The target was a family IIIA HAD phosphatase from Saprolegniaceae, with the sequence: MKARLNLHGVSSFVHAVTRSPKLLIPHLSVKDLNDIPFAELHAMGFKGVVFDKDNTLTVPYARRIVPHVSDALRDSQRIFGSDRVVIFSNSAGSSDDLPDFAEAATVETELKVNVLRHGVKKPRGIDQMQQVLQLRPDELIMVGDRYSTDVLFGNSNGMLTIRTEQLSVAHESSLNALVRNTTTS

The starting design was a 64-residue minibinder: MTPEEIKKFFDEELEKAKETREENKKYFELLDKKQVLEELKEELGPYFGDEFIENALDFIFEGR

A model of the two together, with the target as the first chain:
Amino acid sequence: MKARLNLHGVSSFVHAVTRSPKLLIPHLSVKDLNDIPFAELHAMGFKGVVFDKDNTLTVPYARRIVPHVSDALRDSQRIFGSDRVVIFSNSAGSSDDLPDFAEAATVETELKVNVLRHGVKKPRGIDQMQQVLQLRPDELIMVGDRYSTDVLFGNSNGMLTIRTEQLSVAHESSLNALVRNTTTS
Amino acid sequence: MTPEEIKKFFDEELEKAKETREENKKYFELLDKKQVLEELKEELGPYFGDEFIENALDFIFEGR
């Protein structure tokens, strides 16, 4: 049985899809982090960047940044400051990572990016985020691939939202092509 | 929420969606319907079958 703890997320997404689809429209849609104009956004007055992890920076549950977005992630840290770039995940740092946030600690070590320890699930977490970053939501950029958690979270809280393409779909396509080429001799 | 309560909530939201569908059509056209469907199936799948979710989304996006 799936956990009841994210029923707020289900009802929020249902409401958005049925009656408030504007909440699901990102301010920007890009392929991946390489297309995000971090320097321009910083010059416009944004002061922090919030990244989803799975399908945005890593293949789901992986502890390594996919190579083709690594430089863009490091540029964001250079531009905004490492203390103003944070991972916000429904796995690491979430209620699934209680009581000691061991996965968040591991991800911080492996990825070298701060992980928000929030103890809840998206679309909750704005209070914990503001406590850690000491920034208003309108100074923050939310980057992720999912409508139901990333775009909805950012728009509902007044952040700038950027939706990326899902990494696992792209990874699966490349793997399938490789397997097909090696087995069609 | 129980499966019955979630179903009732979704049905109520679908009824209310009729009142705003024309105003919201421009936003539905901007969404990746396939990904919205996939995410709805992930969130509602414990409570509904795929066919019900697919039909509900068609109604929401297209008025069918």
């Amino acid at each position: 049985m799936k956990a009841r703890l994210n029923l707020h997320g289900v009802s929020s997404f249902v409401h958005a899809v049925t009656r408030s689809p504007k909440l699901l429209i990102p301010h920007l849609s890009v392929k991946d982090l390489n297309d995000i104009p971090f320097a321009e956004l910083h010059a416009m007055g944004f002061k922090g960047v919030v990244f989803d992890k799975d399908n945005t920076l890593t293949v789901p549950y992986a502890r390594r940044i996919v190579p083709h977005v690594s430089d863009a992630l490091r540029d964001s840290q250079r531009i905004f400051g490492s203390d103003r770039v944070v991972i916000f995940s429904n796995s690491a740092g979430s209620s699934d990572d209680l009581p000691d946030f061991a996965e968040a600690a591991t991800v911080e070590t492996e990825l070298k990016v701060n992980v928000l320890r929030h103890g809840v699930k998206k679309p909750r977490g704005i209070d914990q985020m503001q406590q850690v970053l000491q920034l208003r939501p309108d100074e923050l950029i939310m980057v992720g691939d999912r409508y139901s958690t990333d775009v909805l979270f950012g728009n509902s809280n007044g952040m700038l939202t950027i939706r990326t393409e899902q990494l696992s779909v792209a990874h699966e396509s490349s793997l399938n092509a490789l397997v097909r080429n090696t087995t069609t001799s | 929420m129980t499966p019955e309560e979630i179903k009732k909530f979704f049905d109520e939201e679908l009824e209310k969606a009729k009142e705003t569908r024309e105003e919201n059509k421009k936003y539905f056209e901007l969404l990746d319907k396939k990904q919205v469907l996939e995410e709805l199936k992930e969130e509602l799948g414990p409570y509904f079958g795929d066919e019900f979710i697919e039909n509900a989304l068609d109604f929401i996006f297209e008025g069918r």

All structures and binding outcomes described here were computational predictions, and none was measured.

The first mutant carried E39S in the binder's second helix, where Glu39 lay against target Phe13, Arg146, Tyr147 and Ser148 and hydrogen-bonded to Tyr147 and Ser148. The predicted effect on binding was negative, so the starting design remained the baseline, the best design to that point. Ser39 still touched target Phe13 and formed a hydrogen bond to Arg146, but was probably too short to replace the carboxylate's bonds to the backbone of this target loop.

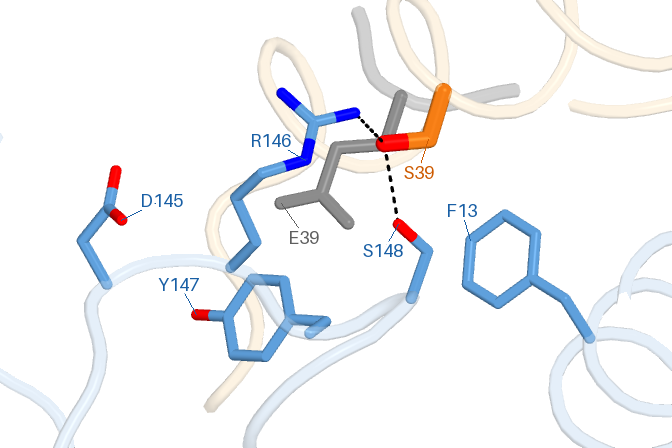
E39S is shown with target Phe13, Asp145, Arg146, Tyr147 and Ser148, the old side chain in gray, the new one in orange and target residues in blue. Only one of the repeated predictions is pictured each time, with dashes for its possible hydrogen bonds; some don't hold up in repeat predictions, and the text doesn't count them.

Y27A removed from the first helix a ring that rested on target Pro21, Lys22 and Ile25. Per the model, it probably lowered affinity greatly, and it was discarded. Of those residues, Ala27 reached only Pro21, suggesting that a methyl group covered too little of this largely nonpolar patch.

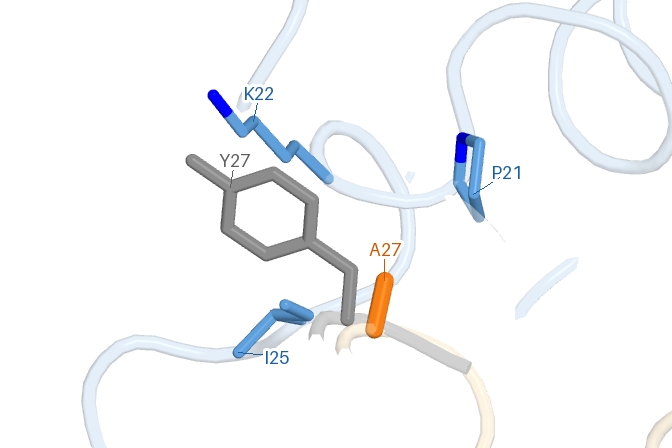
Y27A is shown beside target Pro21, Lys22 and Ile25.

The next mutant combined E13D, D32K, V36L and L40F. Binder Glu13 had touched target Val14, hydrogen-bonded to His15 and Thr18, and paired with Arg19. Binder Asp32 and Val36 had met target Tyr147, while Val36 and Leu40 shared target Val17 and Leu40 also reached Phe13. The set was predicted to make a much looser binder than the baseline and was dropped. The model could not place this mutant reliably on the target, so contacts could not assign the loss to the shortened acid, the reversed charge or the added bulk.

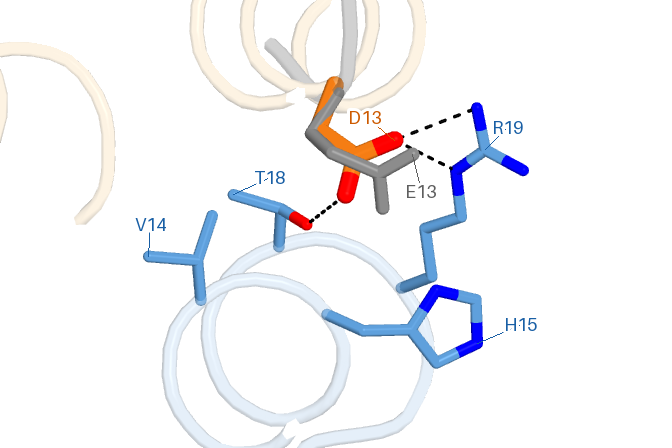
E13D is shown with target Val14, His15, Thr18 and Arg19.

L31R altered the loop after the first helix, where Leu31 sat among target Leu24, Ile25 and Tyr147. When it was modeled, the complex was strongly destabilized, and leucine was retained. No dependable binding arrangement emerged, but a plausible cause was the cost of putting a charged side chain into a hydrophobic site.

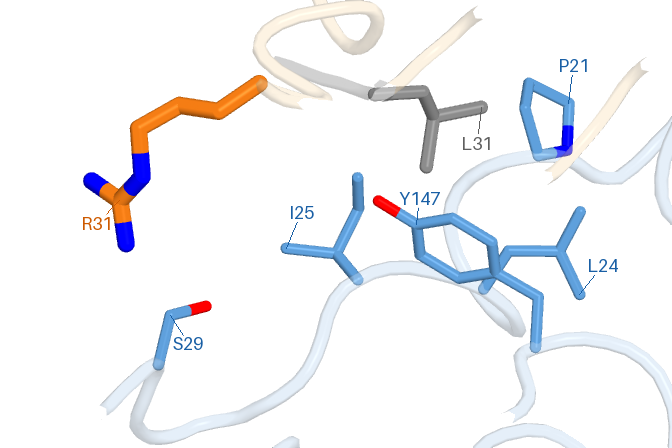
L31R is laid onto the earlier design's pose, with target Pro21, Leu24, Ile25, Ser29 and Tyr147.

I6Q, K16E, L31I and P46R were introduced together. Ile6 had touched target Leu7, Lys16 had lain against the like-charged target Arg19, Leu31 had occupied its hydrophobic site, and Pro46 had no lasting partner on the target. Their computed effect on binding was negative, and none was kept. Ile31 preserved leucine's contacts, but Gln6 and Glu16 did not engage the target. Binder Phe9 and Glu13 also lost target Val14, and Glu13 its hydrogen bond to His15. The first helix appeared to have loosened its hold, although no single substitution could be blamed.

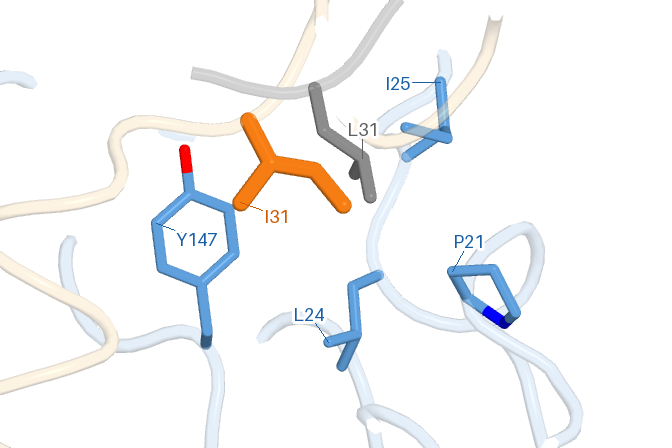
L31I is shown among target Pro21, Leu24, Ile25 and Tyr147.

L30I changed a residue at the end of the first helix that leaned on target Ile25. According to the model, it probably left affinity about the same, and the baseline stood. Ile30 made the same contact, so either branching pattern seemed adequate there.

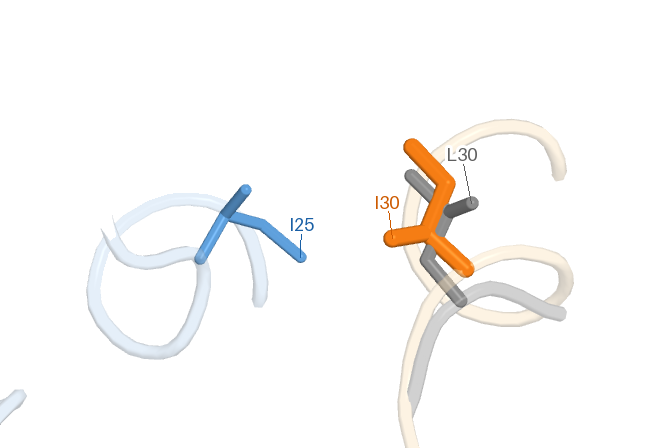
L30I is shown next to target Ile25.

Another mutant carried K16D, T20V, F28L and P46G. Lys16 had rested on target Arg19, which Thr20 only grazed, Phe28 had covered target Pro21, and Pro46 had made no persistent contact. In the prediction, these likely made a looser binder, and they were set aside. Asp16 formed a salt bridge with target Arg19, Val20 brushed Thr18 and Arg19, Leu28 still met Pro21, and Gly46 stayed clear of the target. The contacts did not explain the decline, though losing the ring at position 28 or placing flexible glycine in a helix may have outweighed the new charge pair.

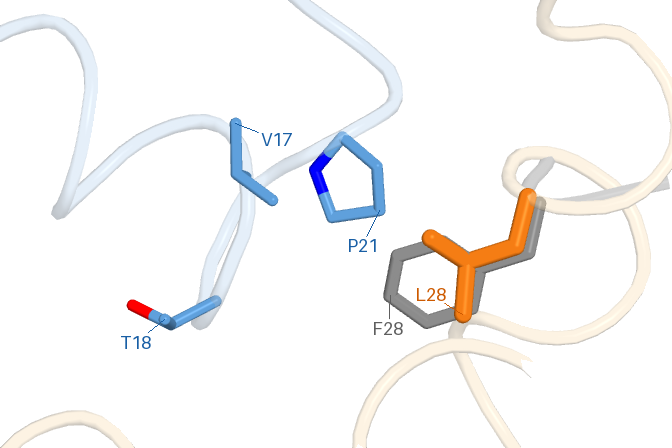
F28L is shown with target Val17, Thr18 and Pro21.

Y27L replaced the tyrosine lying across target Pro21, Lys22 and Ile25. The modeled complex was essentially unaffected, and the substitution was not adopted. Leu27 lost target Ile25 but held Pro21 and Lys22. Set beside the alanine result, this suggested that the position needed a sizeable side chain, though not necessarily an aromatic one.

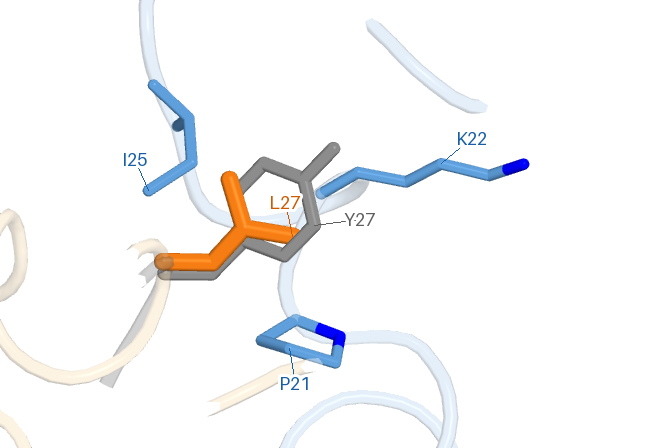
Y27L is shown beside target Pro21, Lys22 and Ile25.

A17M lengthened a side chain in the first helix that abutted target Thr18. Its predicted effect on binding was neutral, and alanine stayed. Met17 found no further partner, and target Val17 gained contact with binder Phe28 while losing binder Val36, so the extra length apparently added little.

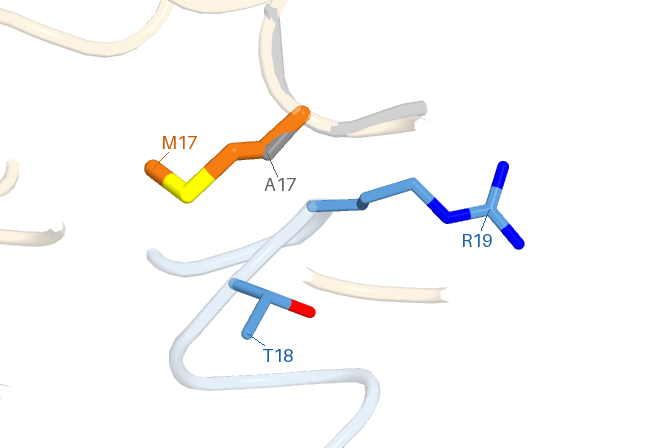
A17M is shown with target Thr18 and Arg19.

F10H, E13N, A17V and Y27E all fell in the first helix. Phe10 had touched target Val14, Glu13 had made its polar bonds to His15, Thr18 and Arg19, Ala17 had met Thr18, and Tyr27 had covered the target's Pro21 patch. Per the model, the combination probably reduced affinity sharply, and it was rejected. Glu27 kept tyrosine's contacts and added a salt bridge to target Lys22, but His10, Asn13 and Val17 of the binder all disengaged, as did its Phe9 and Lys16. One new charge pair seemingly could not offset the release of that stretch of helix.

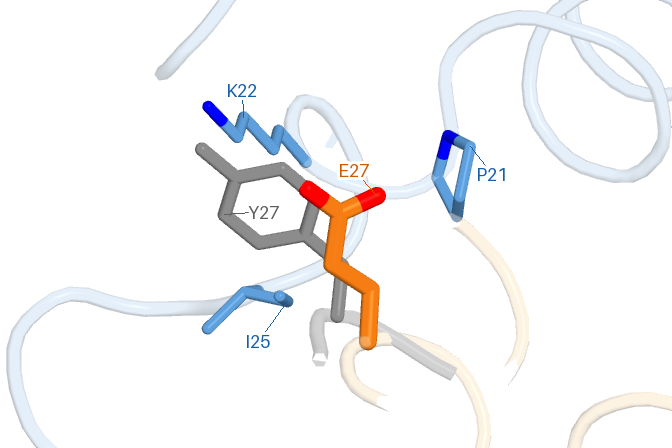
Y27E is shown with target Pro21, Lys22 and Ile25.

E42Q neutralized a glutamate in the second helix that formed a salt bridge with target Arg146. The binder was predicted to be neither tighter nor looser, leaving the baseline unchanged. Gln42 hydrogen-bonded to the same arginine, which implied that a neutral polar partner sufficed.

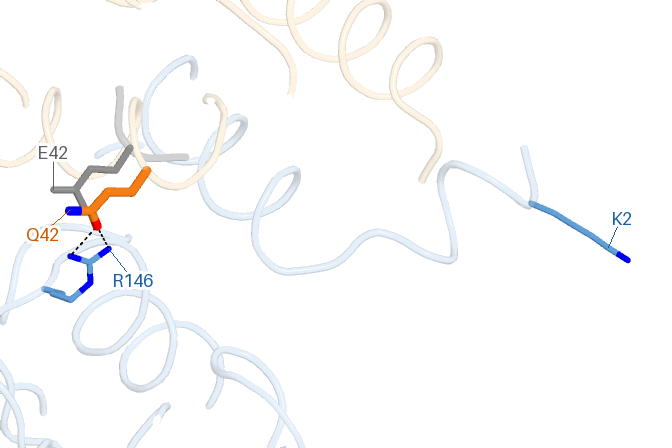
E42Q is shown with target Lys2 and Arg146.

The next mutant combined I6M, F28Y, K34N and E43M. Ile6 had touched target Leu7, Phe28 had covered target Pro21, Lys34 had no regular partner, and Glu43 had paired with target Arg146. When these were modeled, the complex was stabilized, and the mutant became the baseline. Met6 shifted to target Val10, and Asn34 remained unengaged. Tyr28 lay against target Val17 and Pro21 and hydrogen-bonded to the backbone of Val17 and Thr18, while Met43 exchanged the salt bridge for packing against target Val10, Phe13 and Ser148. The added hydroxyl and the wider nonpolar coverage were both plausible sources of the gain, but neither was tested alone.

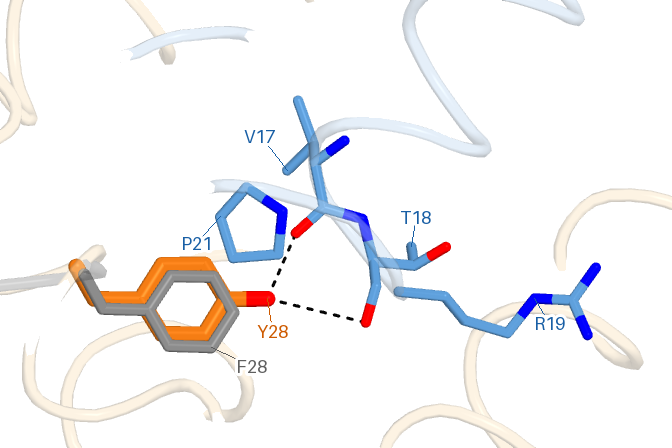
F28Y is shown with target Val17, Thr18, Arg19 and Pro21.

On this baseline, T20L replaced a threonine in the first helix that only skimmed target Thr18 and Arg19. The computed effect on binding was positive, and the substitution was carried forward. Leu20 settled against target Arg19, probably along the aliphatic part of its side chain, and binder Phe9 and Glu13 gained packing with target His15. Leucine's greater helix propensity may also have helped. These benefits apparently outweighed the packing lost between Met6 and target Val10 and between Tyr28 and target Val17.

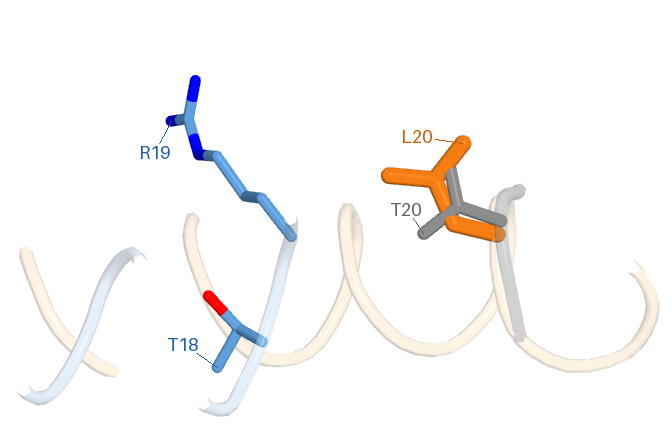
T20L is shown beside target Thr18 and Arg19.

I60L altered the third helix, where Ile60 rested on target Val17 and Thr18. By the model's estimate, it probably lowered affinity, and isoleucine was retained. Leu60 scarcely reached target Val17, and binder Phe9 and Glu13 lost their hold on target His15. Isoleucine's branching may therefore have both fitted this site and helped to seat the first helix.

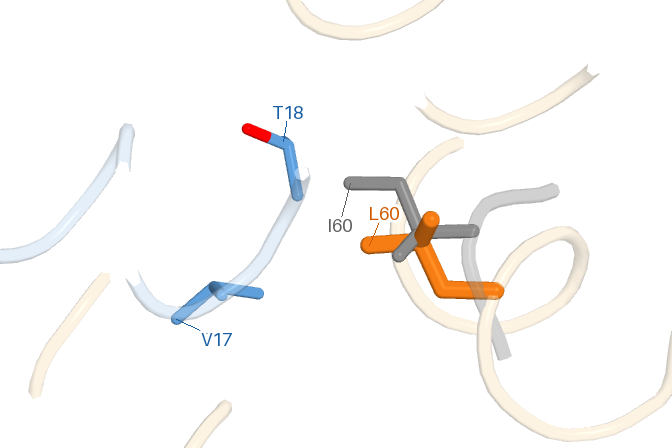
I60L is shown with target Val17 and Thr18.

L20F, N24D, Y28L and D32P were made together. Leu20 had lain on target Arg19, and Asn24 and Tyr28 had touched target Pro21 while bonding to the backbone of Arg19 and Val17, respectively. Asp32 had paired with target Arg163 and bonded through its own backbone to Tyr147. The mutant was predicted to be a far looser binder than the baseline and was not kept. Phe20 made no sustained contact, and although Asp24, Leu28 and Pro32 still touched the target, all those polar bonds were gone, as were contacts with target His15. Their loss probably mattered, but the substitutions' separate shares were unresolved.

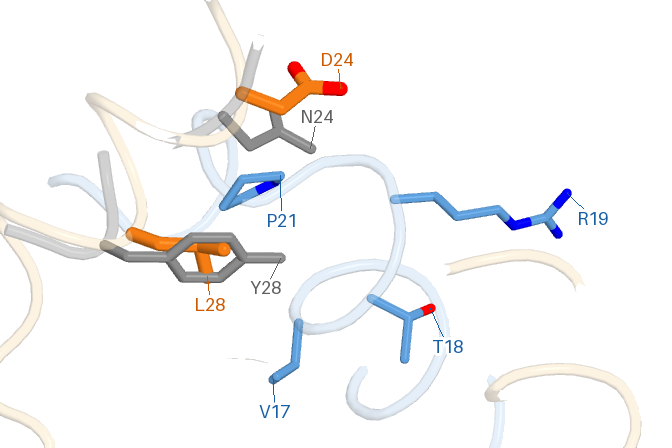
N24D and Y28L are shown with target Val17, Thr18, Arg19 and Pro21.

The best design overall carried I6M, T20L, F28Y, K34N and E43M, and was predicted to bind far better than the start, with a confidently modeled interface. Its sequence was: MTPEEMKKFFDEELEKAKELREENKKYYELLDKNQVLEELKEMLGPYFGDEFIENALDFIFEGR

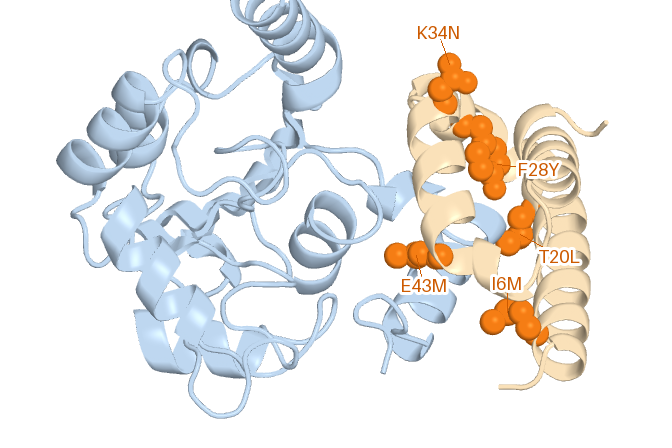
The whole final complex is shown with the target in pale blue, the binder in pale orange and the side chains that differ from the start as orange spheres.

The predictions favored a binder that covered the target from Val10 to Ile25 while gripping its loop around Tyr147. On the binder, they favored glutamate at 39 and, on evidence from combined substitutions, the polar bonding of Glu13, Asn24, Tyr28 and Asp32 and the packing of Met43. Nonpolar contact was best served by leucine at 20, a large side chain such as tyrosine or leucine at 27, a hydrophobic residue at 31 and isoleucine at 60, whereas positions 30 and 42 tolerated conservative changes. The predictions disfavored small residues at 27 or 39, arginine at 31, leucine at 60, and combinations that released the first helix or removed hydrogen bonds to the target's backbone.